Editing a nanobody against a bacterial cystatin

The target is proteinase inhibitor I25 cystatin from Cellulomonadaceae, possibly just one domain of it: MHLTAQVRHAADVDRVAALLADERFVAEKVGSTGALQQQVDVVGTSDEAFTVTTRRQMPTTAVPPQFRSLLGSTLEVRQVEAWEPPAPGERRGTVVVEITGAPVRLTGTMRLVQEDDGTTTQEYDGELKASVPLFAAAVEQATAGAIREAIRVEEQTAAAWLRR

The starting binder is a nanobody, numbered sequentially along its chain: QVQLQESGGGLVQPGGSLRLSCAASGSISSMIIAGWYRQDPGKGRELVALIFSSGRTNYAGSVKGRFTISRDNAKNTVYLEMSSLKPEDTAVYYCNALYLGPDFRFGEFWGQGTQVTVSS

Folding the sequences together gives this model.
């Protein structure tokens, strides 16, 4: 399943990148998605290349009922964001999300684009795959909904941080 | 399970050249990011160079223009070509990589390190 999303931030590209590389911001946005437990690791700095790795335990209560009986009480979500060094007016990155137990994977690209008005557009463009032969499309669609909700949580968390 | 093996370290005179190799073994679908770090005794690991799946690279300022990172995807191997070596480049060099496995899993791996000594 192809997946795209975008978010607008009221800050320039460098300030947004600094936020994305901030361990405290990452921990808050992960917690705001309803994670029961989490681990966050940030390597590098926003003025160079940086990598954000997260692991979270998510309750299955938000999973559609038709799939919940196939899963345990929790799912493990592992994610990496690998951000390239700054370029004029942009940043590029790679994202991988792995959902253990409901074998689903997102692989894709991320982009920060500096807008003329001083804001930044954050873009996601990826491929979502499930390895469940008969129900792959339905599982992919349900997972895409959860991913878009997590992106909205990131947008809200970022807006609060950028006003500080 | 992926394992990383470094090779190519050794003793070299100032101004000399070395080529480090980092070979990955095990079940790998693709590389997300790979790189080289170095460490002096009693200090933390310092980033030297990175290569992304896009082919884009990043270098520490102290090595820019002297070192080149590259990869051979067919061999699952990452290289560091080091030229114009200085005594300050003396360190243990570690390979680090984030690989995507065939089982919808990814992992970060470190090699054991290879010594580079630049001394007359």

The site lies mostly on the target's strands, where Val80 and Val96 offer a nonpolar surface near the charged Arg78, Glu98 and Arg105. The binder's CDR3 covers this area, while its CDR2 meets the loops carrying the target's Ala49 and Glu84. All structures here are computed models, and all outcomes are predictions drawn from them, not measurements. Each round edits the baseline, the best design so far.

What do Phe52Val, Ser54His and Asn58Met in CDR2 do to the interaction? They loosen it greatly in the prediction. In the baseline, Phe52 rests against the target's Ala49, Ala82, Trp83 and Glu84, Ser54 hydrogen-bonds to Glu84, and Asn58 meets Ala49 and Pro85. Valine may be too small to replace the ring, and histidine too bulky to replace the hydroxyl. But the variant has no reliable placement on the target, and no single edit can be blamed.

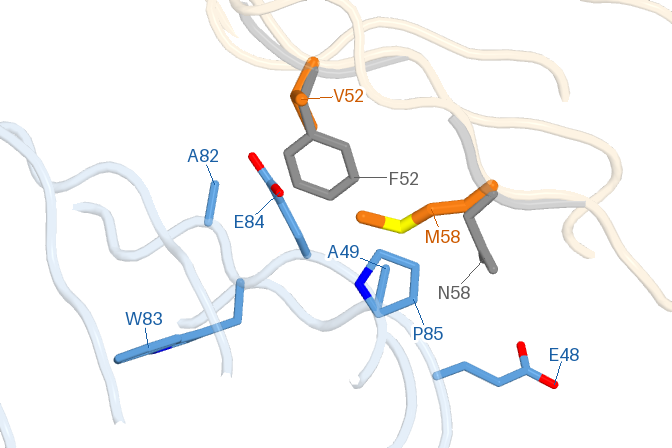
Phe52Val and Asn58Met, overlaid on the earlier pose near the target's Ala49, Trp83, Glu84 and Pro85, with old side chains gray, new ones orange and target residues blue. Only one of the repeated predictions is pictured each time, with dashes for its possible hydrogen bonds; some don't hold up in repeat predictions, and the text doesn't count them.

Are Phe52Tyr, Ser54Thr and Phe106His neutral as far as binding goes? No, they are predicted to be very detrimental. In CDR3, Phe106 lies across the target's Arg78, Gln79, Val80, Val96 and Glu98, and its backbone hydrogen-bonds to Arg78. A smaller, polar ring may suit those valines poorly. The other edits add only a hydroxyl and a methyl, but with no dependable model we cannot call them harmless.

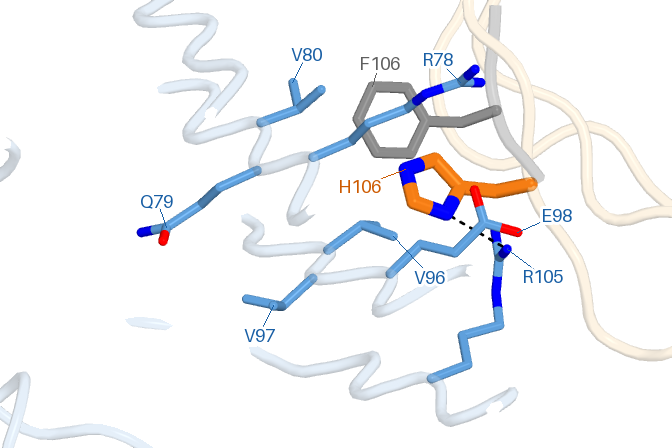
Phe106His beside the target's Arg78, Val80, Val96 and Glu98.

Would you expect Arg105Leu in CDR3 to loosen the binder's hold? Yes, the predicted hold is weaker. The binder's Arg105 forms a salt bridge with the target's Glu98, though it also sits near the like charge of Arg78. Leucine would remove both the attraction and the repulsion. Its position is uncertain, but the result suggests that Glu98 needs a polar partner.

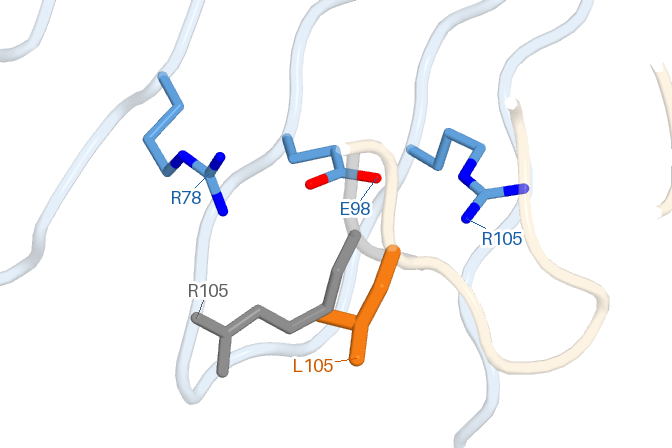
The binder's Arg105Leu with the target's Arg78, Glu98 and Arg105.

Can a variant with Met31Ile, Gly101Leu and Arg105His out-bind the baseline? Yes, by a wide predicted margin, and it becomes the baseline. His105 hydrogen-bonds to the target's Glu98, and the charge conflict with Arg78 disappears. Leu101 keeps the backbone hydrogen bond that glycine made to the target's Arg105, while position 31 in CDR1 has no lasting contact before or after. Elsewhere, the binder's Ser53 gains a hydrogen bond to Thr94 and its Phe104 reaches Ala130. The credit belongs to the edits as a group.

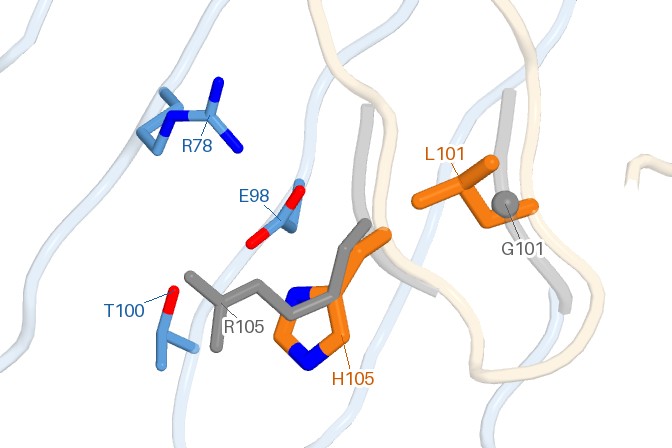
Arg105His and Gly101Leu, shown with the target's Arg78, Glu98 and Thr100.

What does Arg56Tyr in CDR2 do to the interaction? It sharply weakens the predicted binding. Arg56 lies along the target's Glu84 and Pro85, forms a salt bridge with Glu84, and hydrogen-bonds to the backbone of Pro85 and Pro86. No trustworthy arrangement emerges for tyrosine, which has no positive charge and probably cannot serve so many oxygen atoms at once.

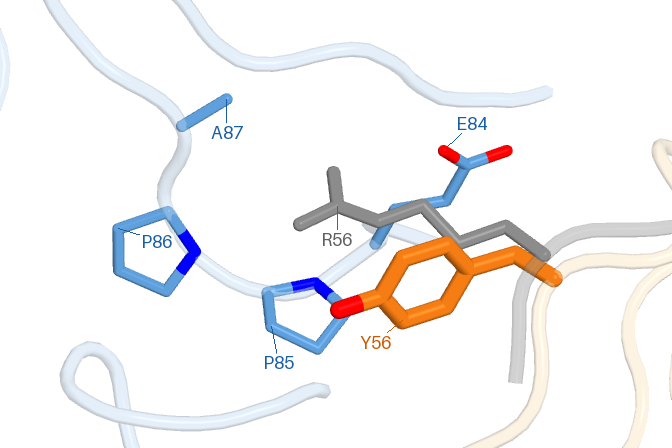
Arg56Tyr at the target loop from Glu84 to Ala87.

Is Leu100Ser in CDR3 a neutral change? No, the computed binding is far worse. Leu100 nestles against the target's Val96, Arg105 and Thr107, whereas serine only grazes Arg105. The binder's Phe104 also loses Ala130, and a new backbone hydrogen bond from His105 to the target's Arg105 does not compensate. Arginine and threonine have nonpolar portions too, and leucine's bulk probably serves to cover them along with the valine.

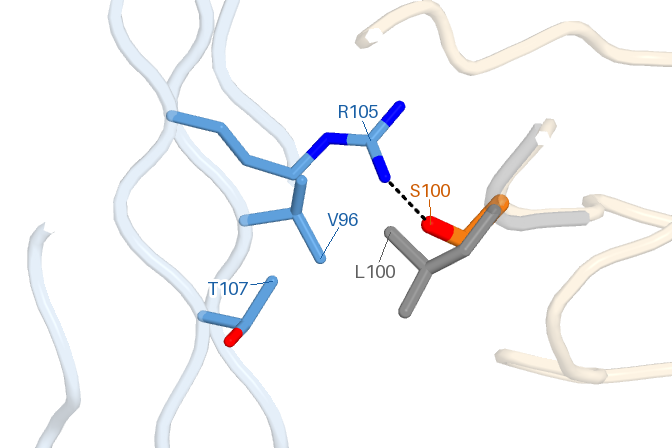
Leu100Ser facing the target's Val96, Arg105 and Thr107.

Would you expect Leu101Asp and Phe104Trp, both in CDR3, to loosen the hold? Yes, and the predicted loss is large. Leu101 bonds to the target's Arg105 through its backbone, so an acidic side chain is not assured of a salt bridge. Phe104 fits against Arg105, Lys129, Ala130 and Ser131, where tryptophan might be too large. The modelling leaves the complex unsettled, so either edit could be responsible.

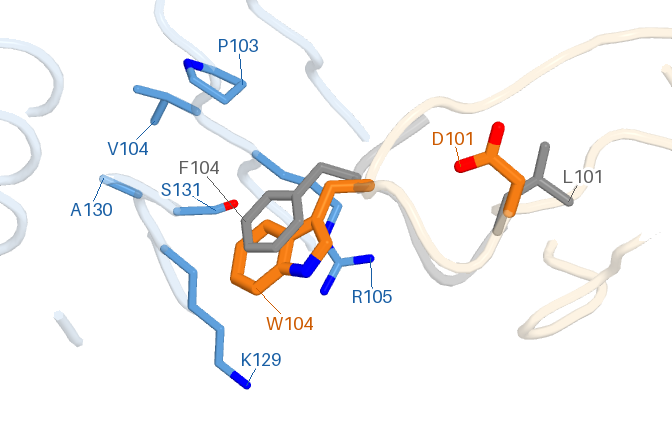
Phe104Trp and Leu101Asp near the target's Pro103, Arg105, Lys129 and Ser131.

Can Pro102Ser with His105Arg out-bind the baseline? Yes, the prediction improves, and both edits carry forward. The restored arginine replaces histidine's hydrogen bond to the target's Glu98 with a salt bridge. It also hydrogen-bonds to the backbone of Ala102 and, through its own backbone, to the target's Arg105, without the earlier conflict with Arg78. Neither proline nor serine at the binder's position 102 keeps steady contact. Serine might let CDR3 settle differently, but its share of the gain is unknown.

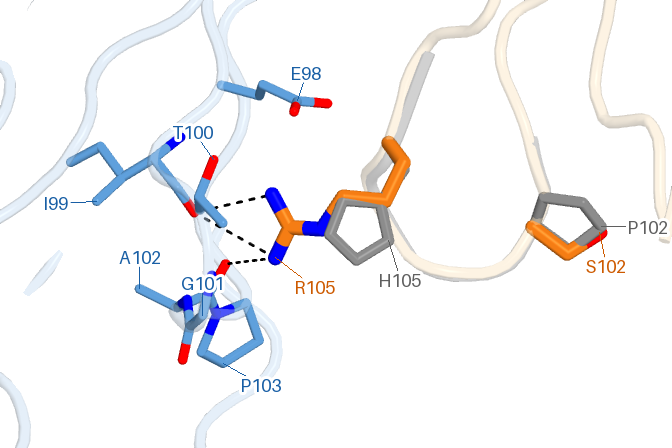
His105Arg and Pro102Ser beside the target stretch from Glu98 to Pro103.

What does Arg56Trp do to the interaction? It loosens it severely, by prediction. Tryptophan offers a broad ring but cannot replace arginine's salt bridge to the target's Glu84, and the variant finds no convincing fit. With the tyrosine result, this suggests that the loop wants charge and hydrogen-bond donors more than aromatic surface.

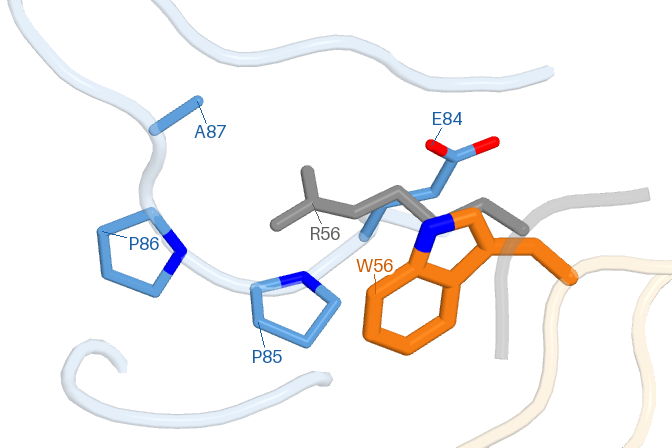
Arg56Trp next to the target's Glu84, Pro85, Pro86 and Ala87.

Are Ser54Thr and Phe106His neutral together? No, predicted binding falls steeply. In the baseline, Ser54 bonds to the target's Glu84, while Phe106 covers Val80 and Val96 and makes backbone hydrogen bonds to both Arg78 and Glu98. The new contacts cannot be read reliably. Still, this pair is costly even with the binder's Phe52 untouched.

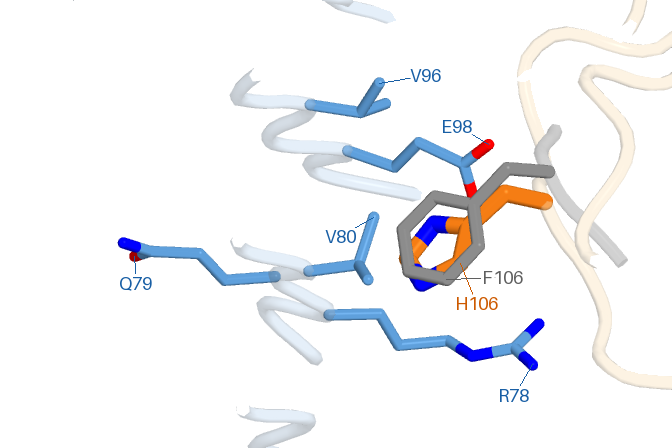
Phe106His among the target's Arg78, Gln79, Val80, Val96 and Glu98.

Would you expect Phe52Leu, Thr57Asn and Phe106Met to loosen the hold? Yes, the predicted hold is much weaker. Thr57 in CDR2 only brushes the target's Pro85, but the phenylalanines fill broad patches around Ala82 and Val80. Leucine and methionine stay nonpolar while giving up the flat ring, so shape may matter. That remains a guess, since the edits come together and yield no credible complex.

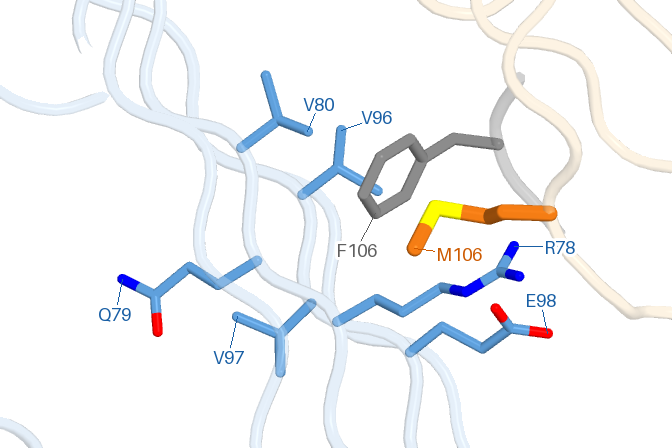
Phe106Met with the target's Arg78, Val80, Val96 and Glu98.

Can the variant with Ser54Thr, Arg105His and Phe106His out-bind the baseline? No, it is predicted to fall far short. Here the contacts can be read: Thr54 retains the hydrogen bond to the target's Glu84, and His105 trades the Glu98 salt bridge for a hydrogen bond. His106 keeps the backbone bonds and adds a hydrogen bond to Glu98, but loses Gln79. The binder's Ile33 also picks up Thr51. So much survives that the contacts hardly explain the size of the loss, though a polar ring over the valines is a plausible contributor.

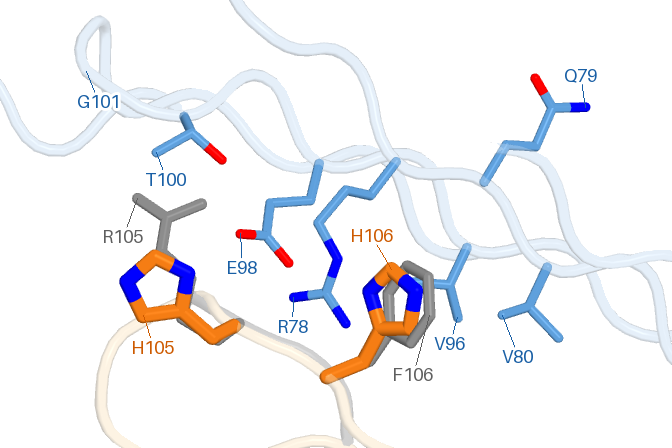
Phe106His and Arg105His near the target's Arg78, Val80, Val96 and Glu98.

What do Ser54Asn, Phe104Tyr and Phe106Met do to the interaction? They weaken it heavily in the prediction. Asparagine lengthens the small partner of the target's Glu84, and methionine removes the ring over Val80. Tyrosine adds a hydroxyl to a ring that now touches the target's Pro103, Val104, Arg105 and Lys129 through Ser131. The variant's placement is too uncertain to show which change matters.

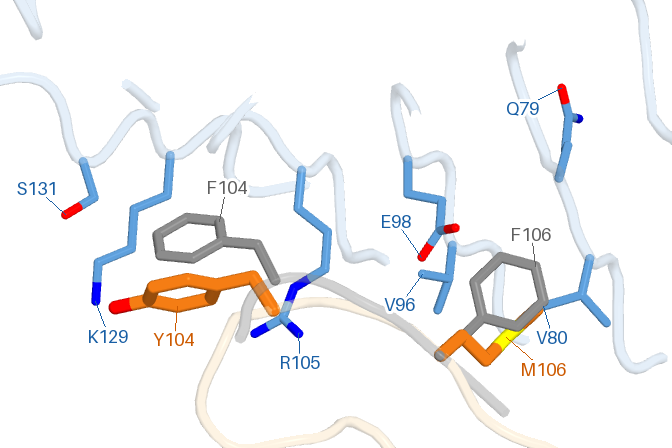
Phe106Met and Phe104Tyr, overlaid on the earlier pose by the target's Val80, Val96, Lys129 and Ser131.

Is Leu50Trp, at the edge of CDR2, a neutral change? No, it is predicted to be beneficial, and it joins the baseline. Leucine scarcely reaches the target's Ala49, while tryptophan spreads over Val43, Ala49, Phe50 and Thr51. The binder's Ile32 in CDR1 loses Thr94, apparently an affordable price. This edit stands alone, so the gain is its own, probably because the large ring covers a mostly nonpolar surface that leucine leaves open.

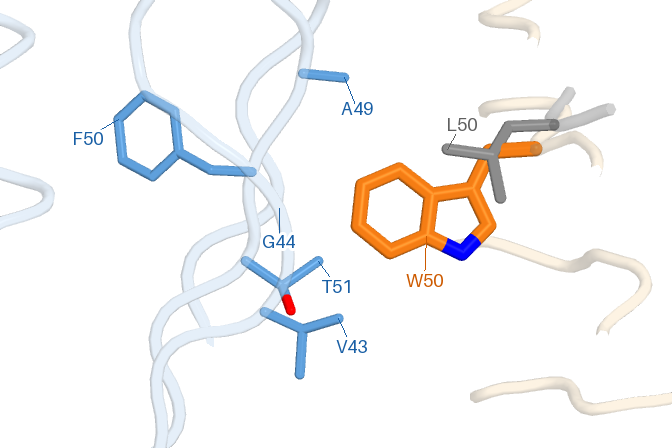
Leu50Trp against the target's Val43, Ala49, Phe50 and Thr51.

Would you expect Phe106Leu to loosen the hold? Yes, the computed hold weakens. Leucine preserves the backbone bonds to the target's Arg78 and Glu98 and still touches Val80, but it loses Gln79 and Val96. The binder's Arg56 also slips away from Pro85. With position 106 tested alone, we can infer that being nonpolar is not enough and the ring's reach matters.

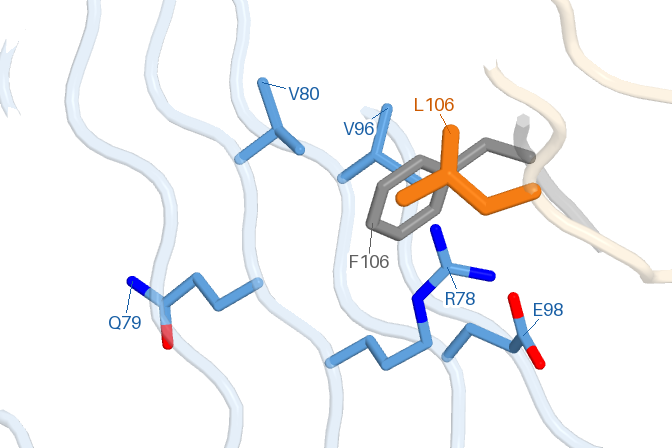
Phe106Leu amid the target's Arg78, Gln79, Val80, Val96 and Glu98.

Can Trp50Met with Leu100Asn out-bind the baseline? No, its predicted binding is far poorer. Methionine gives up tryptophan's patch and just skims the target's Ala49. Asparagine keeps only faint contact with the target's Val96, Arg105 and Thr107. The binder's Arg105 gains Thr100, but the thinner packing at both edited positions probably outweighs that.

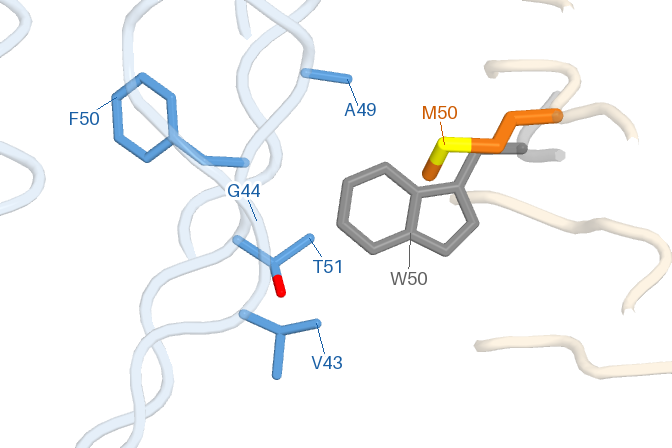
Trp50Met near the target's Val43, Ala49, Phe50 and Thr51.

What do Trp50Leu and Leu101Gly, both returns to starting residues, do to the interaction? They loosen it greatly in the prediction. Leu50 again hardly meets the target's Ala49, while Gly101 retains the backbone bond to the target's Arg105. The binder's Ile32 shifts from Val96 to Thr94, and its Arg105 is again near the like charge of Arg78. The loss exceeds the earlier gain from tryptophan, hinting that Leu101 helps too, perhaps by restraining CDR3.

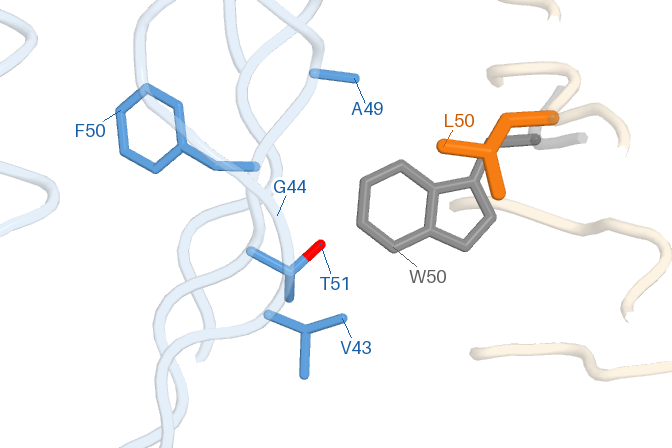
Trp50Leu beside the target's Val43, Gly44, Ala49, Phe50 and Thr51.

The best design overall is the baseline set by Leu50Trp. It carries Met31Ile, Leu50Trp, Gly101Leu and Pro102Ser, has a confidently modelled interface, and is predicted to bind far better than the start: QVQLQESGGGLVQPGGSLRLSCAASGSISSIIIAGWYRQDPGKGRELVAWIFSSGRTNYAGSVKGRFTISRDNAKNTVYLEMSSLKPEDTAVYYCNALYLLSDFRFGEFWGQGTQVTVSS

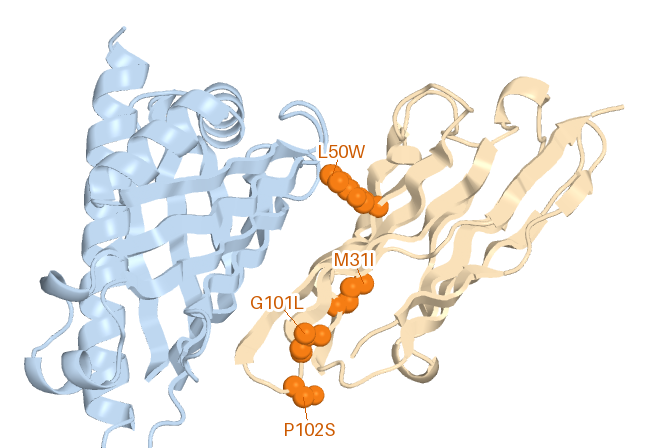
The final complex, with the target pale blue, the binder pale orange and the side chains that differ from the start as orange spheres.

So what does this target want from a binder? The predictions favor substantial nonpolar side chains over its strands: tryptophan at binder position 50 for the patch around Val43 and Ala49, leucine at 100 for Val96 and Thr107, and phenylalanine at 106 across Val80 and Val96. They favor arginine at binder position 56 for the target's Glu84 and nearby backbone, and a polar partner for Glu98 at 105, where the best design has arginine and histidine also serves in one improving combination.

The binder's Phe52, Ser54 and Phe104 are worth keeping, although each is only ever changed alongside other edits. Ile31, Leu101 and Ser102 come from favorable combinations, and their separate value is unsettled. The predictions discourage smaller side chains at 50 and 106, small polar ones at 100, aromatic rings at 56 and leucine at 105.